# Tuning an antibody against peroxiredoxin OsmC

The target is peroxiredoxin OsmC: MAADKRASVHWEGAGKTGKGQISTETGALKDHPYGFKSRFEDDRTGTNPEEILGAAHAGCLTMALAFALEGAGFTATRIDTTAAVRLAKDGPGFKIDRIQLQLEAVVPGIDEAKFQELAAGAKAGCPLSKALASVPEITLEATLKT

The starting antibody Fv, with its heavy chain (HC) and light chain (LC) each numbered sequentially: VH: DVQLQESGPSLVKPSQTLSLTCSVTGDSISDERSSWIRKFPGNRLEYMGYVNYNGKTRYNPSLKSRISITRDTSKNQYYLDLNSVTTEDTATYYCANRLVGYWGQGTLVTVSA VL: DIVLTQSPATLSVTPGNSVSLSCRASQSIGRELHWYQQKSHESPRLLIKYASNLLSGIPSRFSGSGSGTDFTLSINSVETEDFGMYFCQQVYLPISTFGGGTKLEIK

A model of the two together, with the target as the first chain:
């Protein structure tokens, strides 16, 4: 099944002083504020493209791992995933130069070696990792918890 | 301008512990994965292990009970200890960071009686 | 344990000609493969990340391709500064492995 998932942005004003709003089709974000300060400075009242990308990547990885575990005969009781997306200078502009993914999982019955194999496959195979293949550093630290 | 520099002894006797230091400038080891790699005579490279930005370590199973990688974030340094060395541990030892993107100059360690 | 097999072990080439170096993985690793150059008495230099992403500052005559188990490093119009060892590295598992290397030497 191929279906679009939609998001929209409204922006008013100049780059540094303007105001933006981000919305998603399902309303997970609804005219959510963002702008220069929430992206490049310490304003925590707005969102930014980097944390939204991080949420998407962490979510994609988590689902990929859950399916890989199920395919191998395991079910996680818990997977907790974080992503850190770094925006860095690239000449006169910027690029995302690093994504650090971390997860902790409780998976009854699995051994460490199998867990790491499935986590590596999930990282390499999830659609967001493929879409972000040009990011020069994407790492995963996967921890099997007891 | 990331720089890594290995330091430590160039000669170690069999059964002793090889201890090396990597000094890092231009990057914070609290932000990066910090690795040790060695190159044997004959050009074979072996990834020894890492200490991650969150302090978690992972080691090559071939070295498991003999290797320890630690760090001191206040000095921006990380360390390799390799126990019970033999002549087969003679190699050039490199530190590297950023998923093995930046390498130190390497230090030759000879294990000989 | 993922084994990387590089071939050929030695490749002799006249400057100006083009070459391709092979790296084969014992299992699928997606695109999680890096390429390094190491000249005599120097540290390895990272050339390519993730099979095909050429690092900034590396000459455009270098390129990489492949996915899964078969990967290729290509050098168009080899220059004298390109002679040395070339290694592939899998970054798929937390503990990576390196290939045995290909020596590129003047014919």

Every structure and binding effect described here is a computed prediction, not a measurement.

## 1. HC Y50N / LC L93F

Predicted affinity decreases sharply when HC Y50N / LC L93F is applied to the starting design, our first baseline. HC Tyr50, in CDR-H2, hydrogen bonds to Glu141 on a target strand, while LC Leu93, in CDR-L3, only grazes target Gln116 and Ala120. The candidate has no reliable bound structure. Asparagine may be too short to reach Glu141, but the replacements cannot be judged separately, and neither is kept.

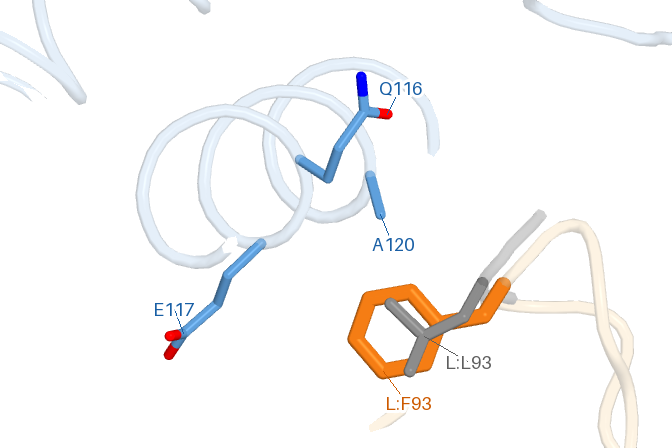
LC L93F near target Gln116, Glu117 and Ala120, with the old side chain gray, the new one orange and target residues blue. Each close-up shows one of several predicted models, with close polar atoms joined by dashes; a bond that most other predictions lack is treated as absent in the text.

## 2. HC D31G/K56R

HC D31G/K56R is computed to be strongly unfavorable. In the baseline, HC Asp31 in CDR-H1 hydrogen bonds through its backbone to target Arg98 and Gln100, and HC Lys56 in CDR-H2 rests against target Glu141. Glycine could loosen its loop, or the broader arginine could crowd its neighbors, but the new complex is too uncertain to tell.

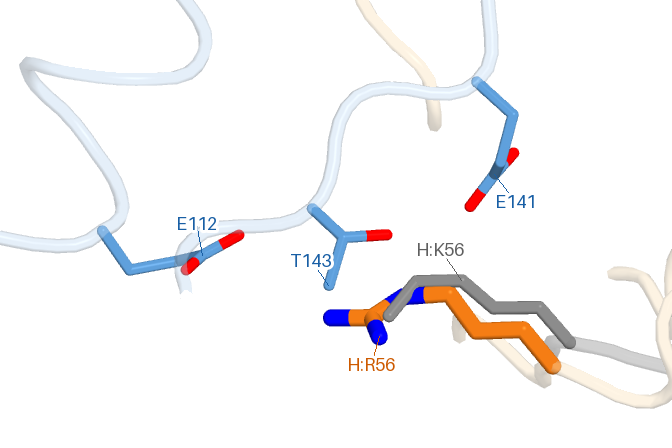
HC K56R with target Glu112, Glu141 and Thr143.

## 3. HC R58Y / LC R31K

With HC R58Y / LC R31K, predicted affinity decreases greatly. HC Arg58, in CDR-H2, forms salt bridges with target Glu112 and Glu141 and hydrogen bonds to the backbone of target Ala142. LC Arg31, in CDR-L1, merely brushes target Ala133. Removing a positive charge from an acidic patch is a plausible cost, though no dependable model of this candidate is available to confirm it.

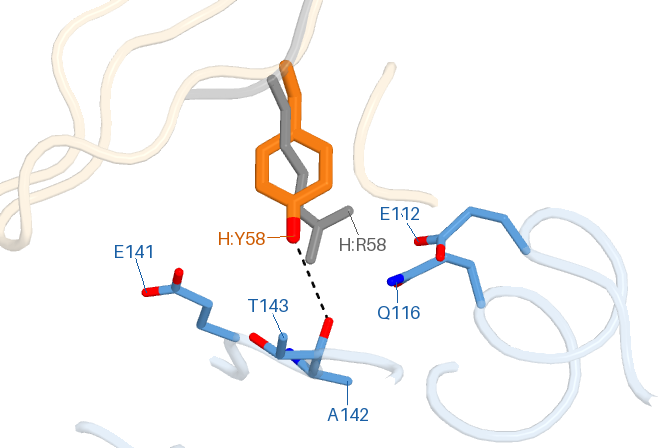
HC R58Y with target Glu112, Gln116, Glu141, Ala142 and Thr143.

## 4. HC Y50P

The single replacement HC Y50P causes a large decrease in predicted affinity. Proline has no hydroxyl to offer target Glu141, and its ring restricts the backbone, so it may also distort the base of CDR-H2. As with the asparagine candidate at this position, the antibody can no longer be placed convincingly on the target.

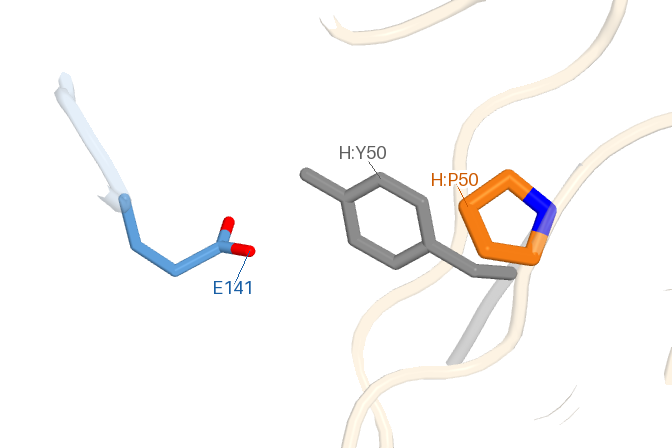
HC Y50P beside target Glu141.

## 5. LC Y92N

LC Y92N is computed to be unfavorable. LC Tyr92, in CDR-L3, lies against a target helix at Ala120, Gly121 and Ala124 and hydrogen bonds to the Gly121 backbone. Asparagine keeps only a faint touch on the alanines. Such small residues leave the helix face open, and a broad aromatic ring probably covers it better than a short amide.

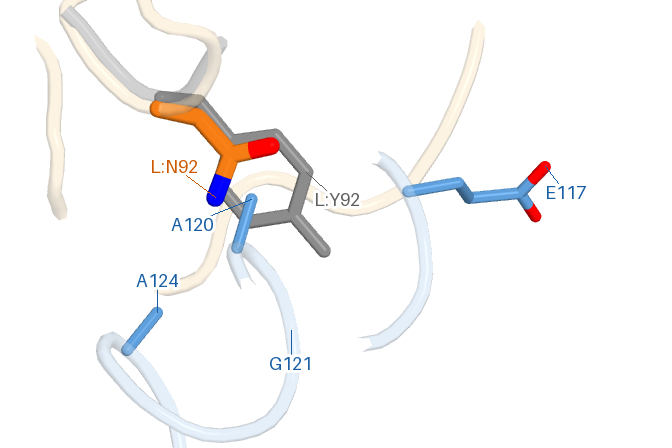
LC Y92N with target Glu117, Ala120, Gly121 and Ala124.

## 6. HC R58Y

On its own, HC R58Y decreases predicted affinity, though less severely than in candidate 3. The tyrosine preserves the hydrogen bond to the target Ala142 backbone and leans on target Glu141, but the salt bridges to Glu112 and Glu141 are gone. This suggests that arginine's charge matters here, and that reach and hydrogen bonding do not make up for it.

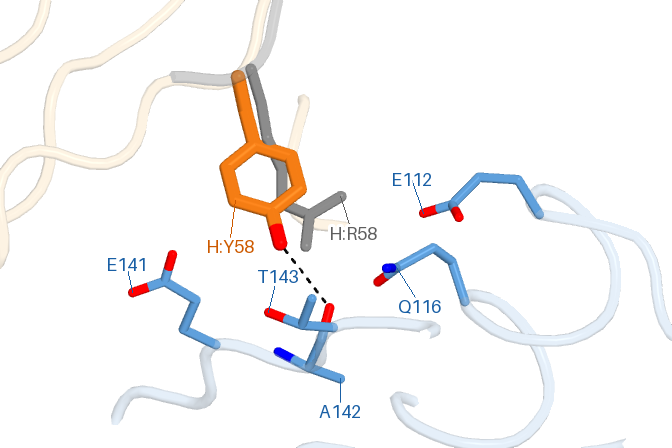
HC R58Y among target Glu112, Gln116, Glu141, Ala142 and Thr143.

## 7. LC N53K

LC N53K leaves predicted affinity about the same. LC Asn53, in CDR-L2, hydrogen bonds to the backbone of Ala133 in a target loop. Lysine instead lies along target Ala133 and Ser134, while nearby LC Lys49 loses its packing against target Pro136. The gains and losses appear to cancel, and the starting design remains the baseline.

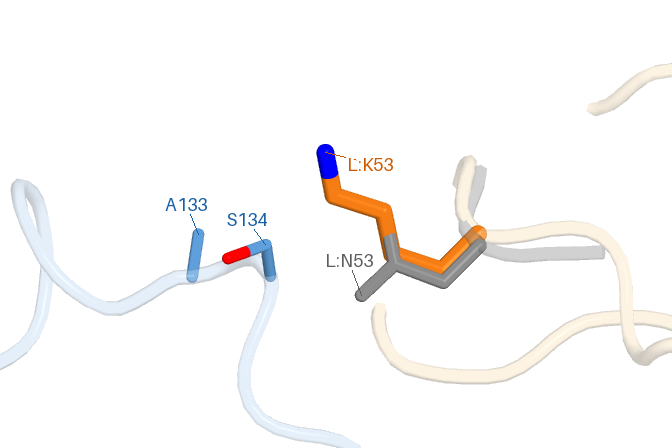
LC N53K with target Ala133 and Ser134.

## 8. HC N52R

Predicted affinity decreases steeply with HC N52R. HC Asn52, in CDR-H2, hydrogen bonds to target Glu141. Arginine might seem a natural partner for that glutamate, but HC Arg33 and HC Arg58 already pair with it, and HC Lys56 is alongside. Another long cation may bring crowding and repulsion, although no trustworthy bound arrangement emerges to show this.

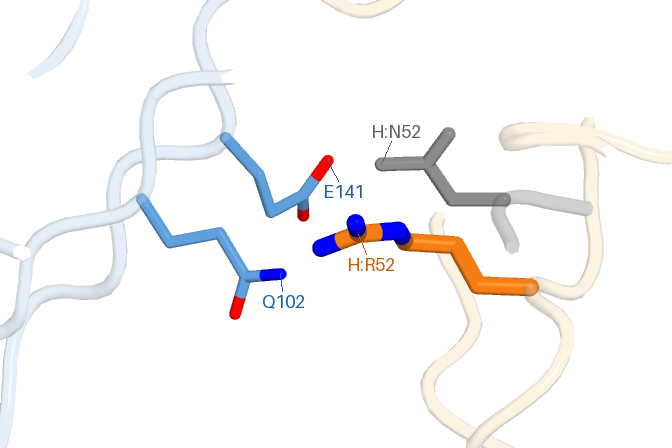
HC N52R with target Gln102 and Glu141.

## 9. HC N52R/R98K

HC N52R/R98K is also computed to be highly unfavorable. HC Arg98, in CDR-H3, sits near the like charge of target Arg86, and lysine keeps that positive charge. The binding geometry is again unresolved. Since HC N52R alone produces a large predicted loss, all we learn about HC R98K is that it offers no rescue.

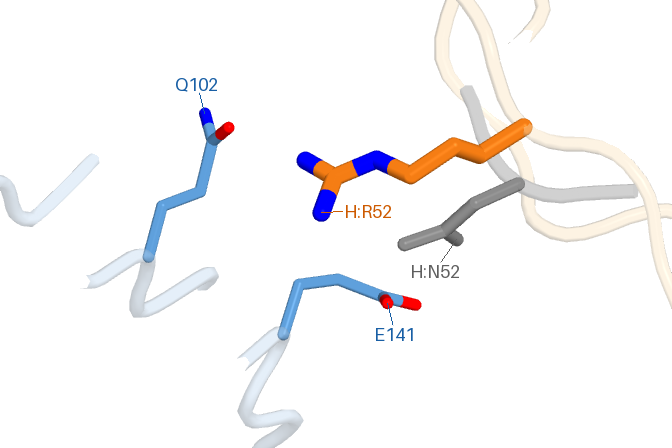
HC N52R near target Gln102 and Glu141.

## 10. HC E32N / LC E32Q

Predicted affinity is essentially unchanged by HC E32N / LC E32Q, and the pair is not kept. HC Glu32, in CDR-H1, forms salt bridges with target Arg86 and Arg98 but also lies near the negative target Glu137. Asparagine gives up attraction and repulsion alike, just skimming target Gln100 and Glu137.

In CDR-L1, LC Glu32 has a salt bridge to target Lys123. Glutamine turns this into a hydrogen bond and still rests on target Ala124. Relieved repulsion and retained polar contact may offset the lost charge pairing.

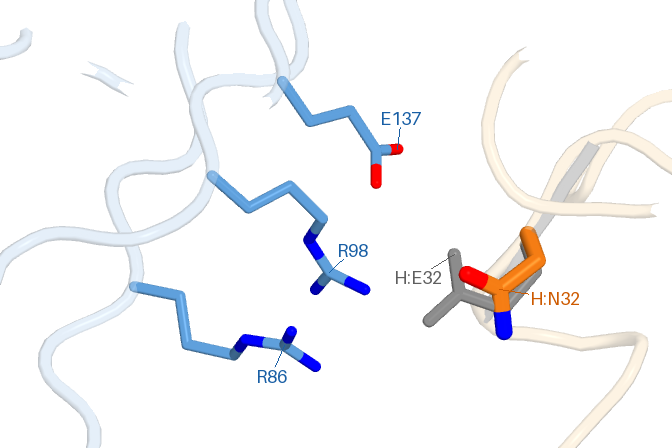
HC E32N with target Arg86, Arg98 and Glu137.

## 11. HC E32Y/N52Y

A large decrease in predicted affinity follows HC E32Y/N52Y. The candidate removes the charge that pairs with target Arg86 and Arg98 and swaps the compact partner of target Glu141 for a ring. Its contacts cannot be reliably modelled. Taken with the arginine candidates, it suggests that HC position 52 has little room, though HC E32Y may contribute.

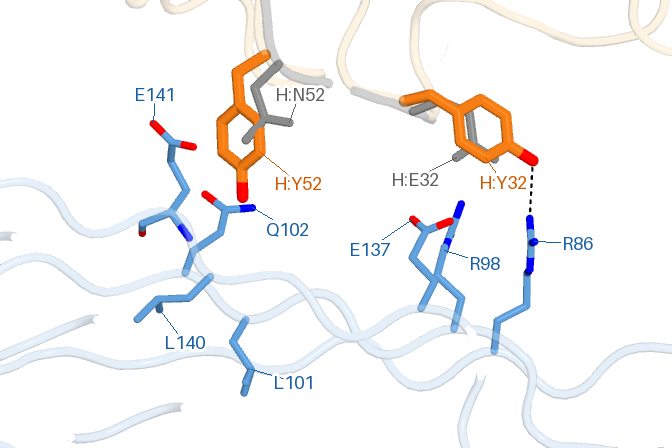
HC E32Y/N52Y with target residues including Arg86, Arg98, Gln102, Glu137 and Glu141.

## 12. LC K49R/N53M

Predicted affinity increases with LC K49R/N53M, which becomes the baseline. At LC framework position 49, arginine does what lysine did, resting against target Pro136 and hydrogen bonding to its backbone. LC Met53 trades the hydrogen bond to target Ala133 for packing against target Ser134 and Pro136. A flexible, nonpolar side chain plausibly suits the proline ring, but either replacement, or their combination, could be responsible.

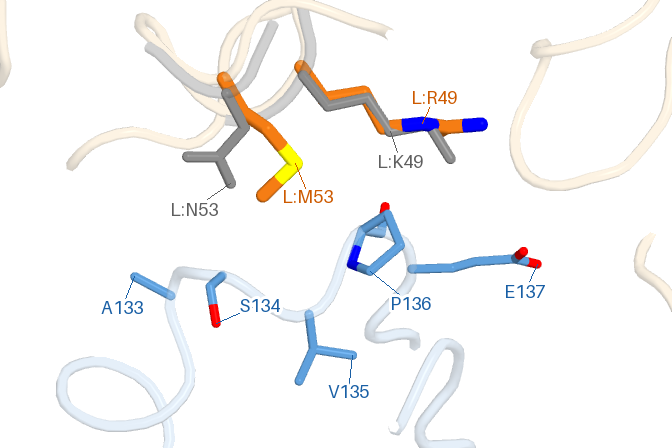
LC K49R/N53M along target Ala133 through Glu137.

## 13. HC V100Q

Added to the new baseline, HC V100Q is computed to be favorable and is carried forward too. Neither valine nor glutamine at this CDR-H3 position makes lasting contact with the target, so direct contacts do not explain the gain. Nearby HC Arg98 now packs against target Glu137, which hints at an indirect effect on loop shape.

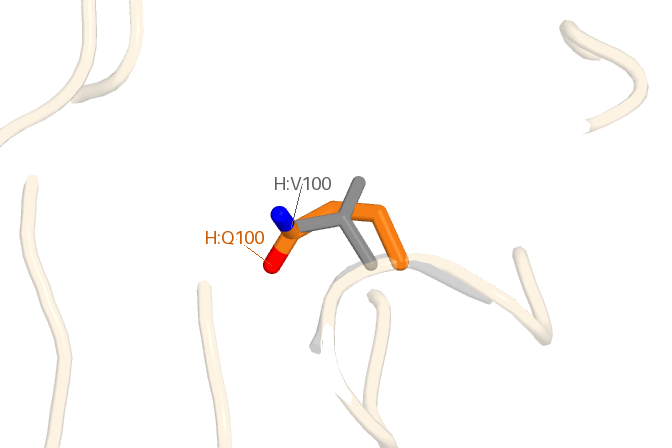
HC V100Q, with no target residue close enough to draw.

## 14. HC N54K / LC M53Q

HC N54K / LC M53Q decreases predicted affinity, and the baseline stands. In CDR-H2, HC Asn54 hydrogen bonds to target Gln102, whereas lysine only lies against it. Packing against target Glu141 also shifts from HC Lys56 to HC Asn52.

LC Gln53 restores the hydrogen bond to the target Ala133 backbone and still meets target Ser134, but lacks methionine's contact with target Pro136. The cost could come from either chain.

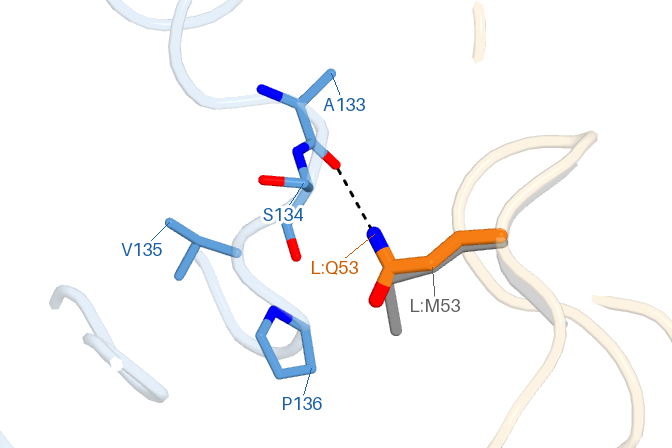
LC M53Q with target Ala133, Ser134, Val135 and Pro136.

## 15. HC E32A

HC E32A is computed to be unfavorable and is dropped. Alanine loses the salt bridges to target Arg86 and Arg98 and scarcely reaches target Gln100. New salt bridges, from HC Asp31 to target Arg98 and from HC Arg98 to target Glu137, apparently do not compensate. Uncharged asparagine is tolerated here in candidate 10, so polarity may matter more than charge, although that candidate differs at other positions too.

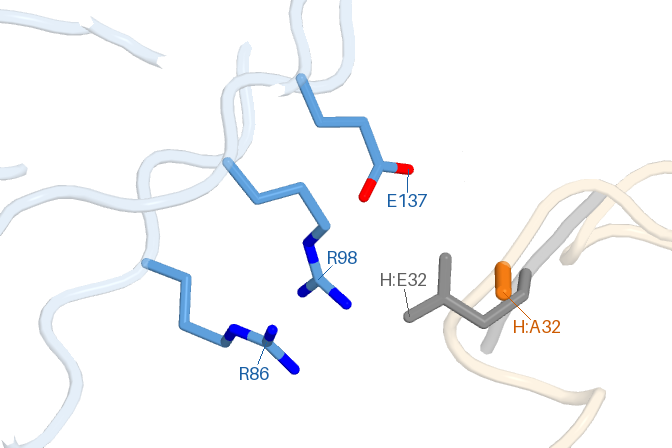
HC E32A with target Arg86, Arg98 and Glu137.

## What OsmC wants from a binder

The best design is candidate 13, which carries HC V100Q and LC K49R/N53M. Its predicted affinity is far higher than that of the starting design, and its interface is modelled with moderate confidence.

Its sequence: VH: DVQLQESGPSLVKPSQTLSLTCSVTGDSISDERSSWIRKFPGNRLEYMGYVNYNGKTRYNPSLKSRISITRDTSKNQYYLDLNSVTTEDTATYYCANRLQGYWGQGTLVTVSA VL: DIVLTQSPATLSVTPGNSVSLSCRASQSIGRELHWYQQKSHESPRLLIRYASMLLSGIPSRFSGSGSGTDFTLSINSVETEDFGMYFCQQVYLPISTFGGGTKLEIK

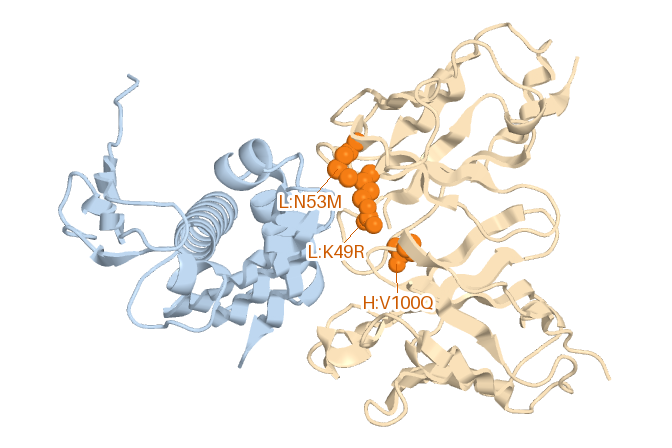
The final complex, with the target pale blue, the antibody pale orange and side chains that differ from the start as orange spheres.

Above all, the predictions favor preserving the network around target Glu141: tyrosine at HC 50, a compact asparagine at HC 52 and a positive arginine at HC 58, alongside the untested HC Arg33. They argue against bulk at HC 52, proline at HC 50 and trading the charge at HC 58 for a ring.

On the target helix from Ala120 to Ala124, they favor the broad ring of LC Tyr92 over a small amide. Facing target Arg86 and Arg98, they prefer glutamate to alanine at HC 32, with asparagine a possible alternative.

The computed gains lie around target Pro136 and Glu137. There the predictions favor LC Arg49 together with a nonpolar LC Met53, plus glutamine at HC 100, which seems to help without steadily touching the target.